Minibinder design against 1,4-dihydroxy-2-naphthoyl-CoA hydrolase

The surface that the binder covered was a stretch of β-strands and neighboring loops on 1,4-dihydroxy-2-naphthoyl-CoA hydrolase from an unclassified Spirochaetota bacterium. The target sequence may represent one domain of the enzyme. All structures and binding outcomes described here were computed, and none was measured.

Target sequence: MPRIKLTEKETYRFKHEHIVKISNLNQAGHVGNAQMADLIHDGRITLLKSLGLNELNLGDGKTGIIMGDLVINFKSEIFYDDKILIESDIAEIEENSIRFCHRISKNGKTAAVAETGFVAFDYSQRKIAKIPEIFLQKLSQYNS

Starting binder, 69 residues: DFLLFEVTDDENGPDYTEVEIFPADERLRELLDPEEYEEAVEEIMEIIKKRFGRRFKGLRLRRARRRRR

This is the structural model for those sequences.
Amino acid sequence: MPRIKLTEKETYRFKHEHIVKISNLNQAGHVGNAQMADLIHDGRITLLKSLGLNELNLGDGKTGIIMGDLVINFKSEIFYDDKILIESDIAEIEENSIRFCHRISKNGKTAAVAETGFVAFDYSQRKIAKIPEIFLQKLSQYNS
Amino acid sequence: DFLLFEVTDDENGPDYTEVEIFPADERLRELLDPEEYEEAVEEIMEIIKKRFGRRFKGLRLRRARRRRR
Repeated sequence: MPRIKLTEKETYRFKHEHIVKISNLNQAGHVGNAQMADLIHDGRITLLKSLGLNELNLGDGKTGIIMGDLVINFKSEIFYDDKILIESDIAEIEENSIRFCHRISKNGKTAAVAETGFVAFDYSQRKIAKIPEIFLQKLSQYNS
Repeated sequence: DFLLFEVTDDENGPDYTEVEIFPADERLRELLDPEEYEEAVEEIMEIIKKRFGRRFKGLRLRRARRRRR
């Protein structure tokens, strides 16, 4: 039983499919911790790209996300050639931080649940910043 | 790579949340001199600690060494 039990959301607004390749496997022949982090990263990128954004620009041209934490609850192993659905959404937003949530499933069954937490950073002023209002607007207007 | 953490649900327990601060694209190390970088890391860690306390009540986040898997 994992030391932290993450809550699975009923719905995730951002989704993409991926077919597991050799590069997604650890030496034991399955998707391990490091490889899962890469797949989750792809989910975060997909979410941001769906909003016309990226990790360096949350809509104001200067504020991005940096430094974070990652929590993964593994429920079943994922192997070569598995077709997986990677789902992502926002779990929580605070003044200076954002937390993403993710679900990875295969054959309609959850294989992993994850969260990633990040801090907003103004690359122009080189300091921690507020989540830009434009990001919140884009998120609230997104129609999945 | 991703941040690793050890979680303790007991103030006197041996378990720890291992948290390694790692910039999403490493650009932070290129933008900041070493002192600026260390200050930013400390501030970010405080934000992360507060979020863990609110998000995962009854569990504590504690800095440890780096991830092993």

At the start, the binder's first helix lay against target L56, I66, F121 and Y123. Its second helix crossed target G68, V119 and I128 and reached a charged patch formed by E92, E94, R99 and E115. The loop after that helix met target I4 and L6. Each mutant was made from, and compared with, the best design up to that point, called the parent sequence. All changes were in the binder.

Mutant 1. In D15W/F52Y, loop residue D15 had made no lasting contact, while F52 in the second helix had rested on target I4, D69 and V71. The pair was predicted to leave binding about the same and was not kept. W15 reached target K5, N73 and K75, Y52 lost D69, and the binder shifted, giving up some contacts along both helices. The gains and losses may have offset each other.

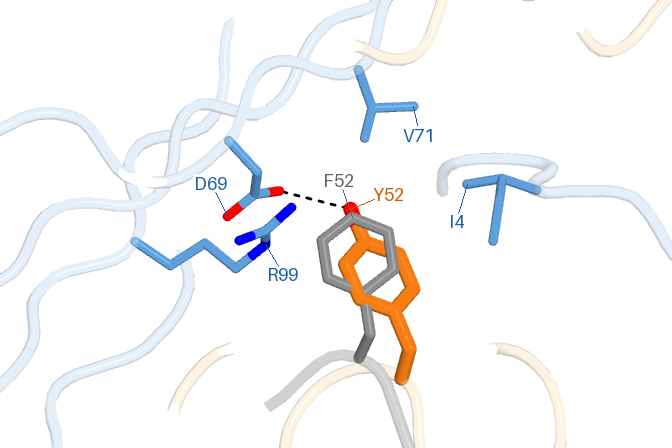
F52Y beside target I4, D69, V71 and R99, with the old side chain gray, the new one orange and target residues blue. These views use one predicted model apiece and draw its polar contacts as dashes; the text goes by what most predictions agree on, which may be fewer bonds.

Mutant 2. L28F/I48L replaced L28 in the first helix, which had touched target I66 and F121, and I48 in the second, which had touched G68. The calculation showed no clear preference, and the parent sequence stayed. F28 retained only I66, whereas L48 spread over target M67, G68 and V119. The backbone of binder A24 also formed a hydrogen bond with that of target I66. These hydrophobic exchanges seemed to rearrange the packing without improving it.

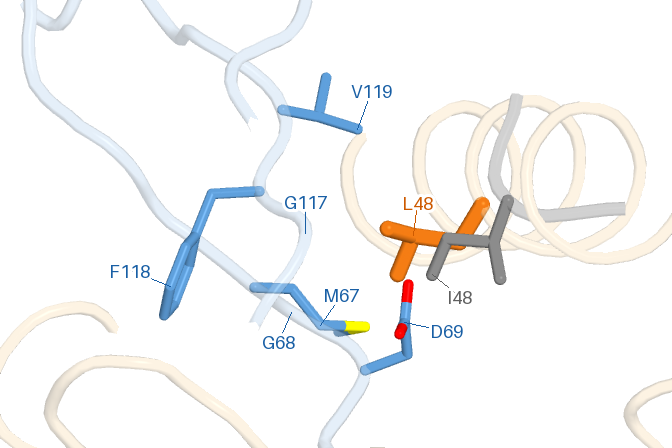
I48L with target M67, G68, D69 and V119.

Mutant 3. L3F altered a residue in the first strand that had no persistent target contact. Predicted binding was essentially unchanged, and the change was dropped. F3 did not engage the target either, which probably explained the result, although binder M45 and I48 now met target M67.

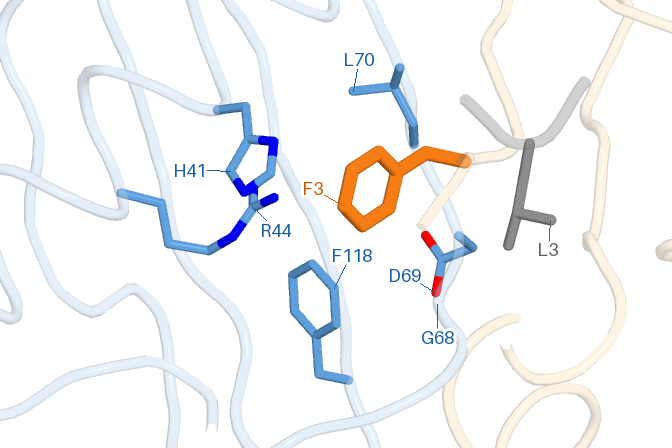
L3F, shown with target H41, R44, L70 and F118.

Mutant 4. I47M changed a second-helix residue that had sat against target V119 and I128. It was predicted to impair binding and was discarded. The mutant could not be placed reliably on the target, so its contacts were unknown. A compact, branched isoleucine may have fitted this hydrophobic spot better than the longer, more flexible methionine.

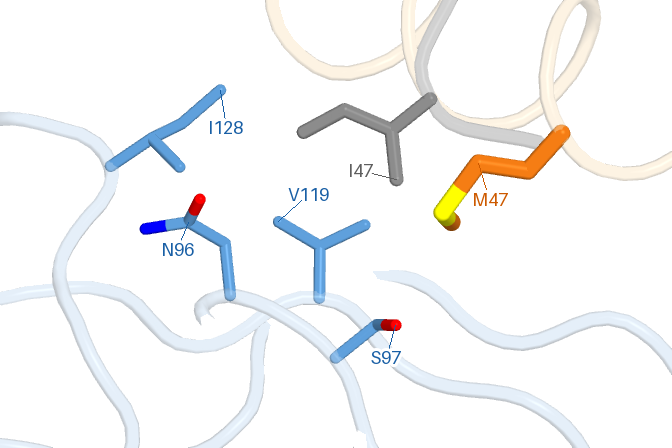
I47M near target N96, S97, V119 and I128.

Mutant 5. F2Y/D25N combined a change at F2, a first-strand residue without steady contact, with one at D25, a loop residue that had grazed target Y123. The calculation rated it level with the parent sequence, which was retained. Y2 stayed off the target. N25 settled against target I66 while binder I44 lost that contact, so one interaction may simply have replaced another.

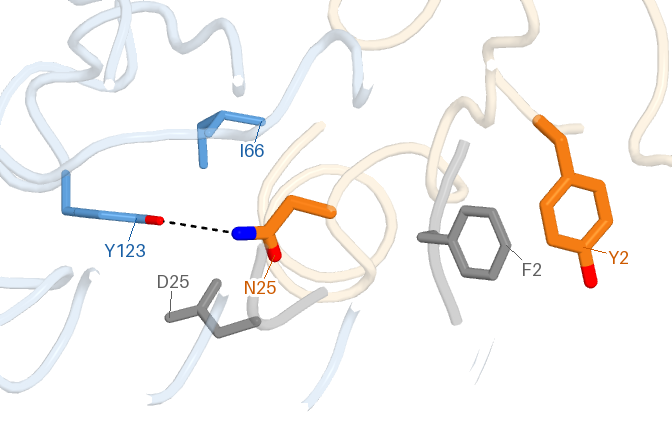
D25N and F2Y with target I66 and Y123, the old binder superimposed on the new pose.

Mutant 6. Both changes in I44V/R51Q lay in the second helix. I44 had contacted target I66, V119 and I128, and R51 had formed salt bridges with E92 and E94. The mutant was neither favored nor disfavored by the calculation and was set aside. The shorter V44 reached only V119, while Q51 made hydrogen bonds to target S97 and R99. Either the new bonds made up for the losses, or the original contacts had contributed little.

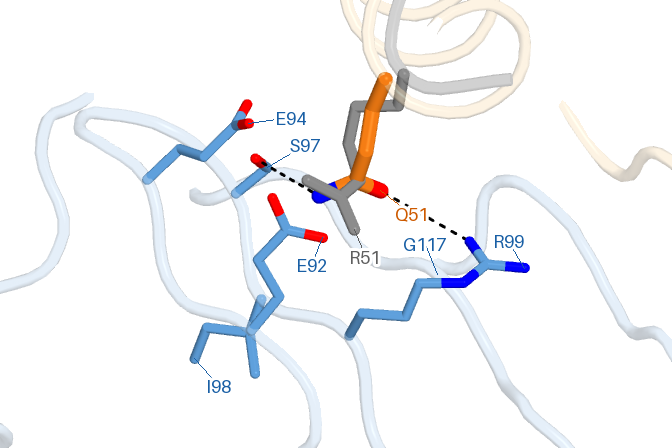
R51Q among target E92, E94, S97 and R99.

Mutant 7. R51Y/R55E removed two arginines from the second helix. R51 had paired with target E92 and E94, and R55 had paired with E115 while lying near the like-charged R99. The calculation disfavored this mutant, and it was not carried forward. No dependable bound structure emerged. An acid near target E115 may have been repelled, or the tyrosine ring may have been too bulky, but the two effects could not be separated.

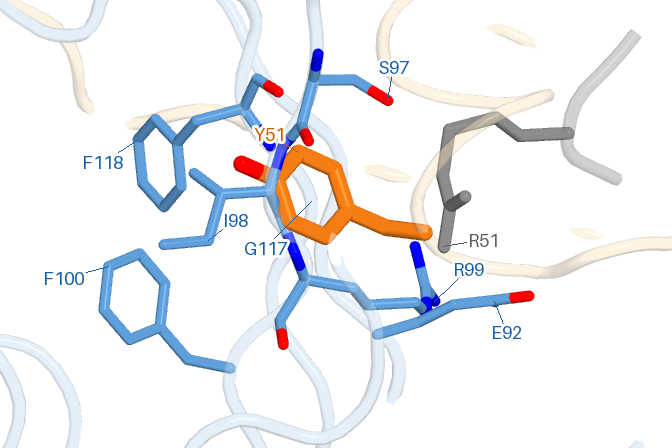
R51Y with target E92, S97, R99 and F118, the mutant superimposed on the earlier design's pose.

Mutant 8. In I21W/F56I, I21 in the second strand had lacked a stable contact, and loop residue F56 had covered target I4 and L6. Binding was predicted to stay much as it was, so neither change was adopted. W21 only brushed target G68 and D69, and I56 kept I4 but not L6. Binder R51 also lost its salt bridge to target E94. The contacts did not explain why these losses cost so little.

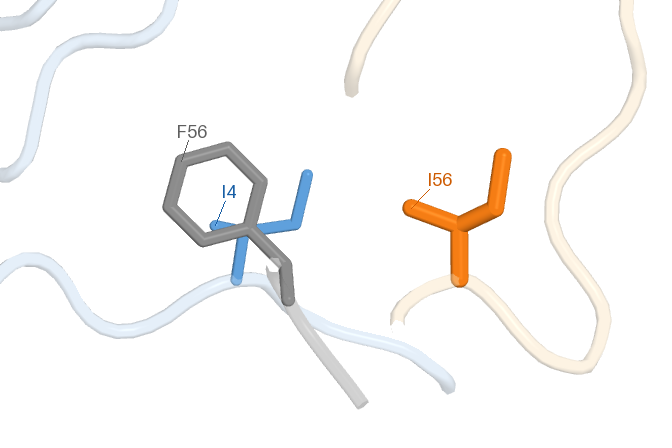
F56I beside target I4, with the old binder overlaid on the new pose.

Mutant 9. I48T put a smaller, polar side chain in the second helix where isoleucine had met target G68. This single change was predicted to improve binding, and the mutant became the parent sequence. T48 touched both G68 and D69. Binder F22 gained contact with target G68 and binder L32 with F121, although I47 lost I128. Glycine leaves the target backbone exposed, and threonine may have suited that partly polar surface better than isoleucine or the leucine of mutant 2.

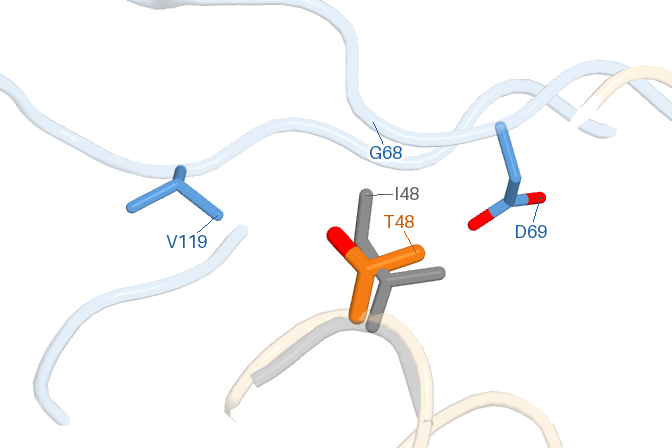
I48T against target G68, D69 and V119.

Mutant 10. D9H/D15Y replaced two loop aspartates, of which D9 had skimmed target R3 and D15 had skimmed F74 and K75. No real change in binding was predicted, and the parent sequence stood. H9 made no steady contact, while Y15 lay against target K5, N73 and K75, as tryptophan had. Binder D10 gained a salt bridge to target K5, but binder T17 lost a hydrogen bond to the backbone of I4. An aromatic ring on this polar edge again appeared to add little.

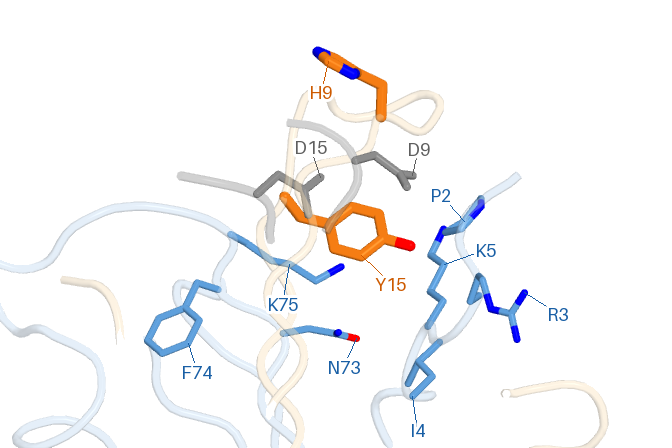
D15Y and D9H with target R3, K5, N73, F74 and K75.

Mutant 11. R27Y/E43A removed a charge from each helix. R27 had leaned on target L56 and Y123, and E43 on I128. The calculation was indifferent to the pair, which was left behind. Y27 and A43 touched the same partners as before, suggesting that these contacts depended on nonpolar atoms more than on charge.

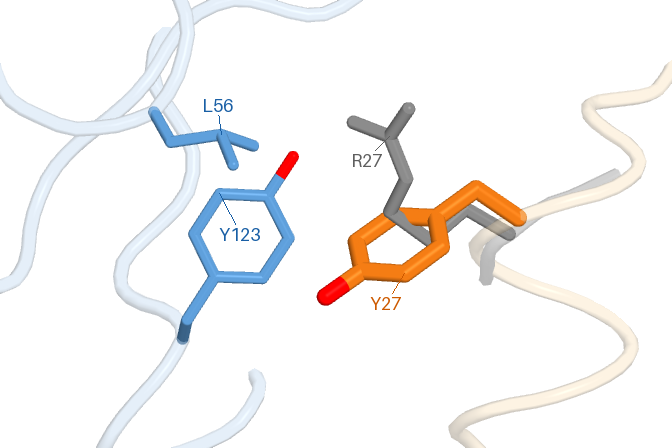
R27Y next to target L56 and Y123.

Mutant 12. E18Y changed a second-strand residue that had touched and hydrogen-bonded to target N33, and whose backbone had paired with I72. The change was favored by the calculation and joined I48T in the parent sequence. Y18 preserved the backbone pairing and lay against both N33 and I72, though the hydrogen bond to N33 was gone. The ring probably covered nonpolar surface beside the paired strands that glutamate had left open.

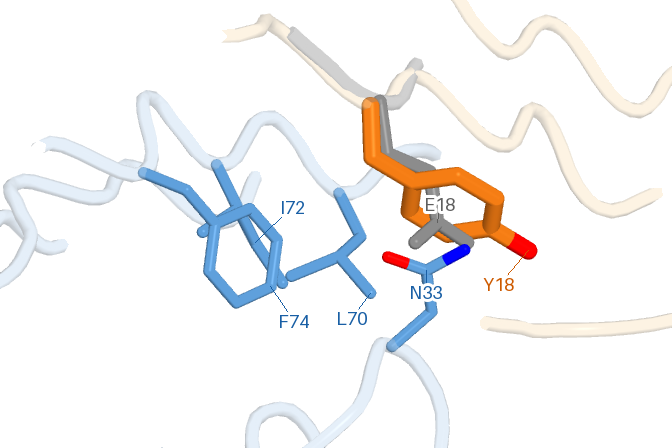
E18Y with target N33, L70, I72 and F74.

Mutant 13. In L31M/R51N, L31 in the first helix had touched target Y123. R51 had by now come to rest on target E94 and S97, hydrogen-bonding to S97 close to the positive R99. Together the changes were predicted to improve binding, and both were kept. M31 retained Y123 and made a backbone hydrogen bond to target R126. N51 kept the bond to S97 without bringing a charge near R99. Binder Y18 also reached target L70, and binder R54 paired with E92. Relief of repulsion may have helped, but glutamine had brought no net gain in mutant 6, and neither change was tested alone.

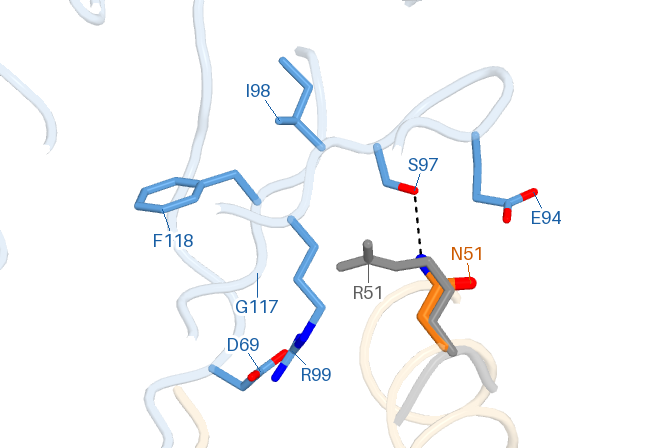
R51N among target D69, E94, S97 and R99.

Mutant 14. G13S/R54K altered G13, a loop residue with no regular contact, and R54 in the second helix, which had bridged target E92 and E94. Predicted binding hardly differed from that of the parent sequence, which remained in place. S13 stayed clear of the target, K54 paired only with E94, and binder Y18 lost target L70. Either basic side chain seemed adequate beside these acids.

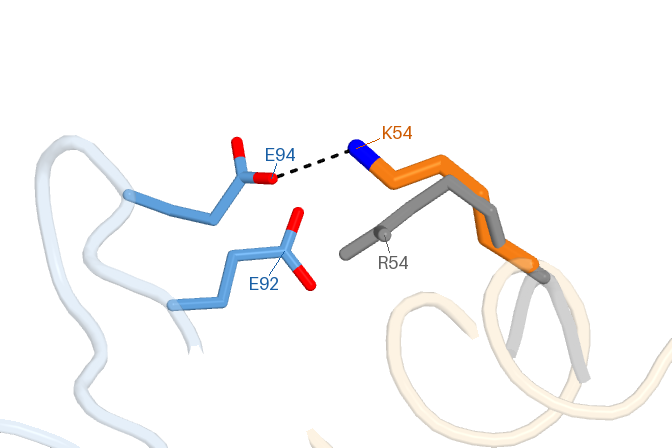
R54K facing target E92 and E94.

Mutant 15. D15E/E20K lengthened loop residue D15, which had lightly touched target F74 and K75, and reversed the charge of second-strand E20, whose backbone had bonded to L70. The calculation found little to choose between mutant and parent sequence, and the changes were dropped. E15 rested on K75, and K20 kept the bond to L70. Strand pairing uses main-chain atoms, which likely explained the tolerance for an opposite charge.

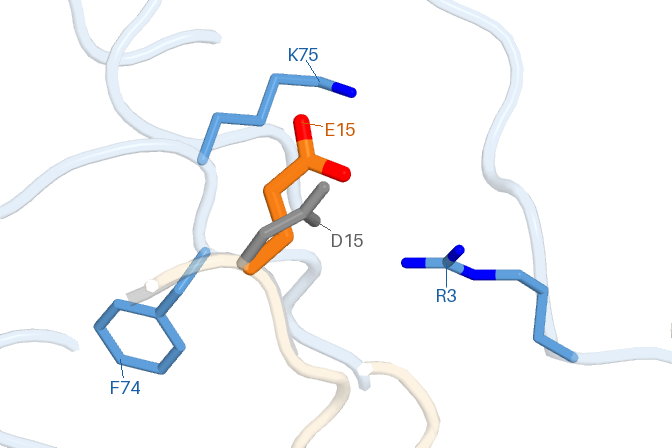
D15E near target R3, F74 and K75.

Mutant 16. F22A removed a second-strand ring that had covered target M67, G68 and D69, at a position whose backbone had bonded to G68. The predicted effect was neutral, and phenylalanine was retained. A22 lost the side-chain contacts but kept the backbone bond, and binder T48 regained target D69, which it had lost in mutant 13. Here too, the main chain appeared to matter more than the side chain.

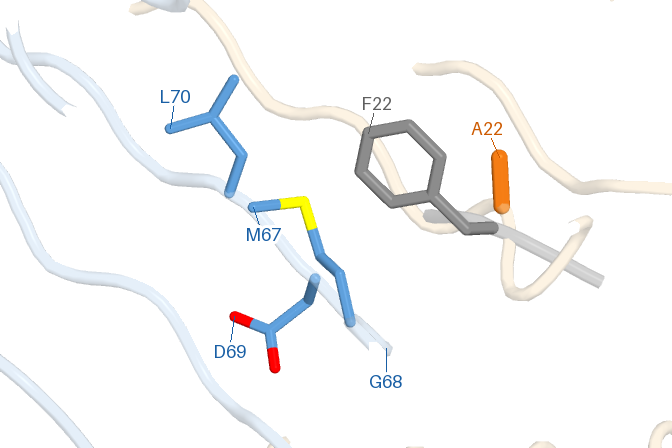
F22A along target M67, G68, D69 and L70.

Mutant 17. Y18Q/L32D replaced strand residue Y18, which had contacted target N33, L70 and I72, and loop residue L32, which had contacted F121 and R126. The pair was predicted to impair binding and was rejected. Q18 kept N33, I72 and the backbone pairing but exchanged L70 for F74. D32 lost F121 and only grazed R126. Nearby, binder M31 lost target Y123, and binder E36 lost its salt bridge to R126. Losing the ring or placing an acid beside a hydrophobic patch could each have been responsible.

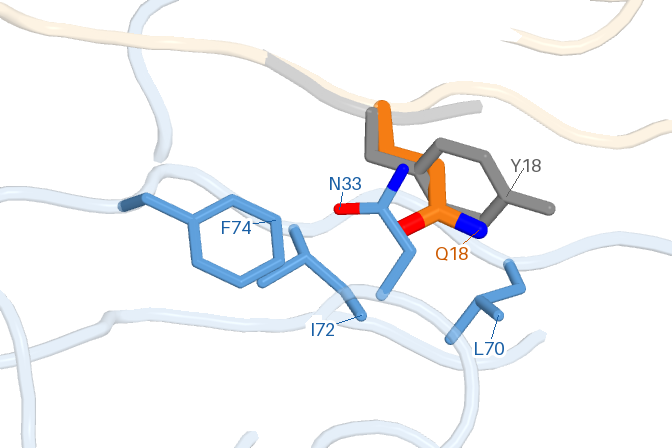
Y18Q with target N33, L70, I72 and F74.

Mutant 18. P23V/R68Y changed two loop residues, one just after the second strand and one near the C-terminus, neither of which had held a steady contact. The calculation favored the mutant, and it became the parent sequence. V23 made glancing contact with target I66, M67 and G68, as did Y68 with N26, and binder T48 again met target D69. Such light contacts did not clearly explain the gain. Replacing proline may have let the backbone settle along the target strand, but that change was not isolated.

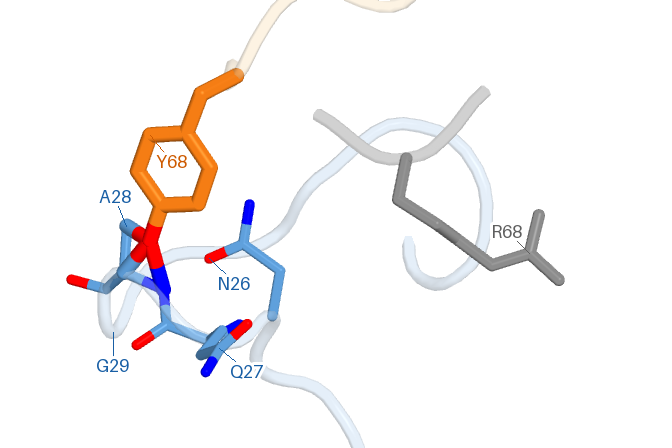
R68Y near target N26, Q27, A28 and G29, with the old binder overlaid on the new pose.

The best design was mutant 18, which carried E18Y/P23V/L31M/T48-containing changes from the successive parent sequences, in full E18Y/P23V/L31M/I48T/R51N/R68Y. It was predicted to bind far better than the starting design, and its interface was modelled with confidence.

Final binder: DFLLFEVTDDENGPDYTYVEIFVADERLREMLDPEEYEEAVEEIMEITKKNFGRRFKGLRLRRARRRYR

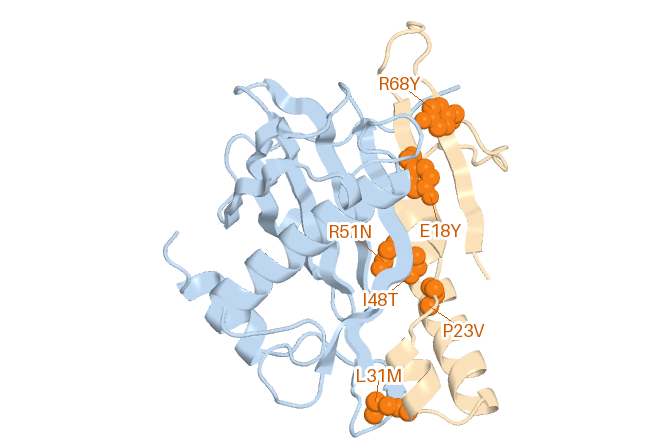
The whole final complex, with the target pale blue, the binder pale orange and side chains that differ from the start as orange spheres.

The predictions favored a binder that paired a strand with the target's, with binder positions 16, 18, 20 and 22 making backbone hydrogen bonds to target F74, I72, L70 and G68. Side chains at 20 and 22 were forgiving, whereas tyrosine was preferred to glutamate at 18, over target N33, L70 and I72. Along the second helix, the calculation favored isoleucine over methionine at 47, against target V119 and I128, and a small, polar threonine at 48, over G68 and D69. The best design also kept hydrophobic residues at 28, 31, 32 and 44 around target I66, F121, Y123 and R126, and at 52, 56 and 59 around I4, L6 and V71. At the charged patch, it offered a neutral hydrogen-bonding residue at 51 for target S97 and basic residues at 54 and 55 for E92, E94 and E115.

Besides I47M, the changes to avoid on these predictions were tyrosine at 51 combined with an acid at 55, and glutamine at 18 combined with an acid at 32. Mutants with larger side chains at 3, 15 or 21 brought no predicted benefit, even when they added contacts.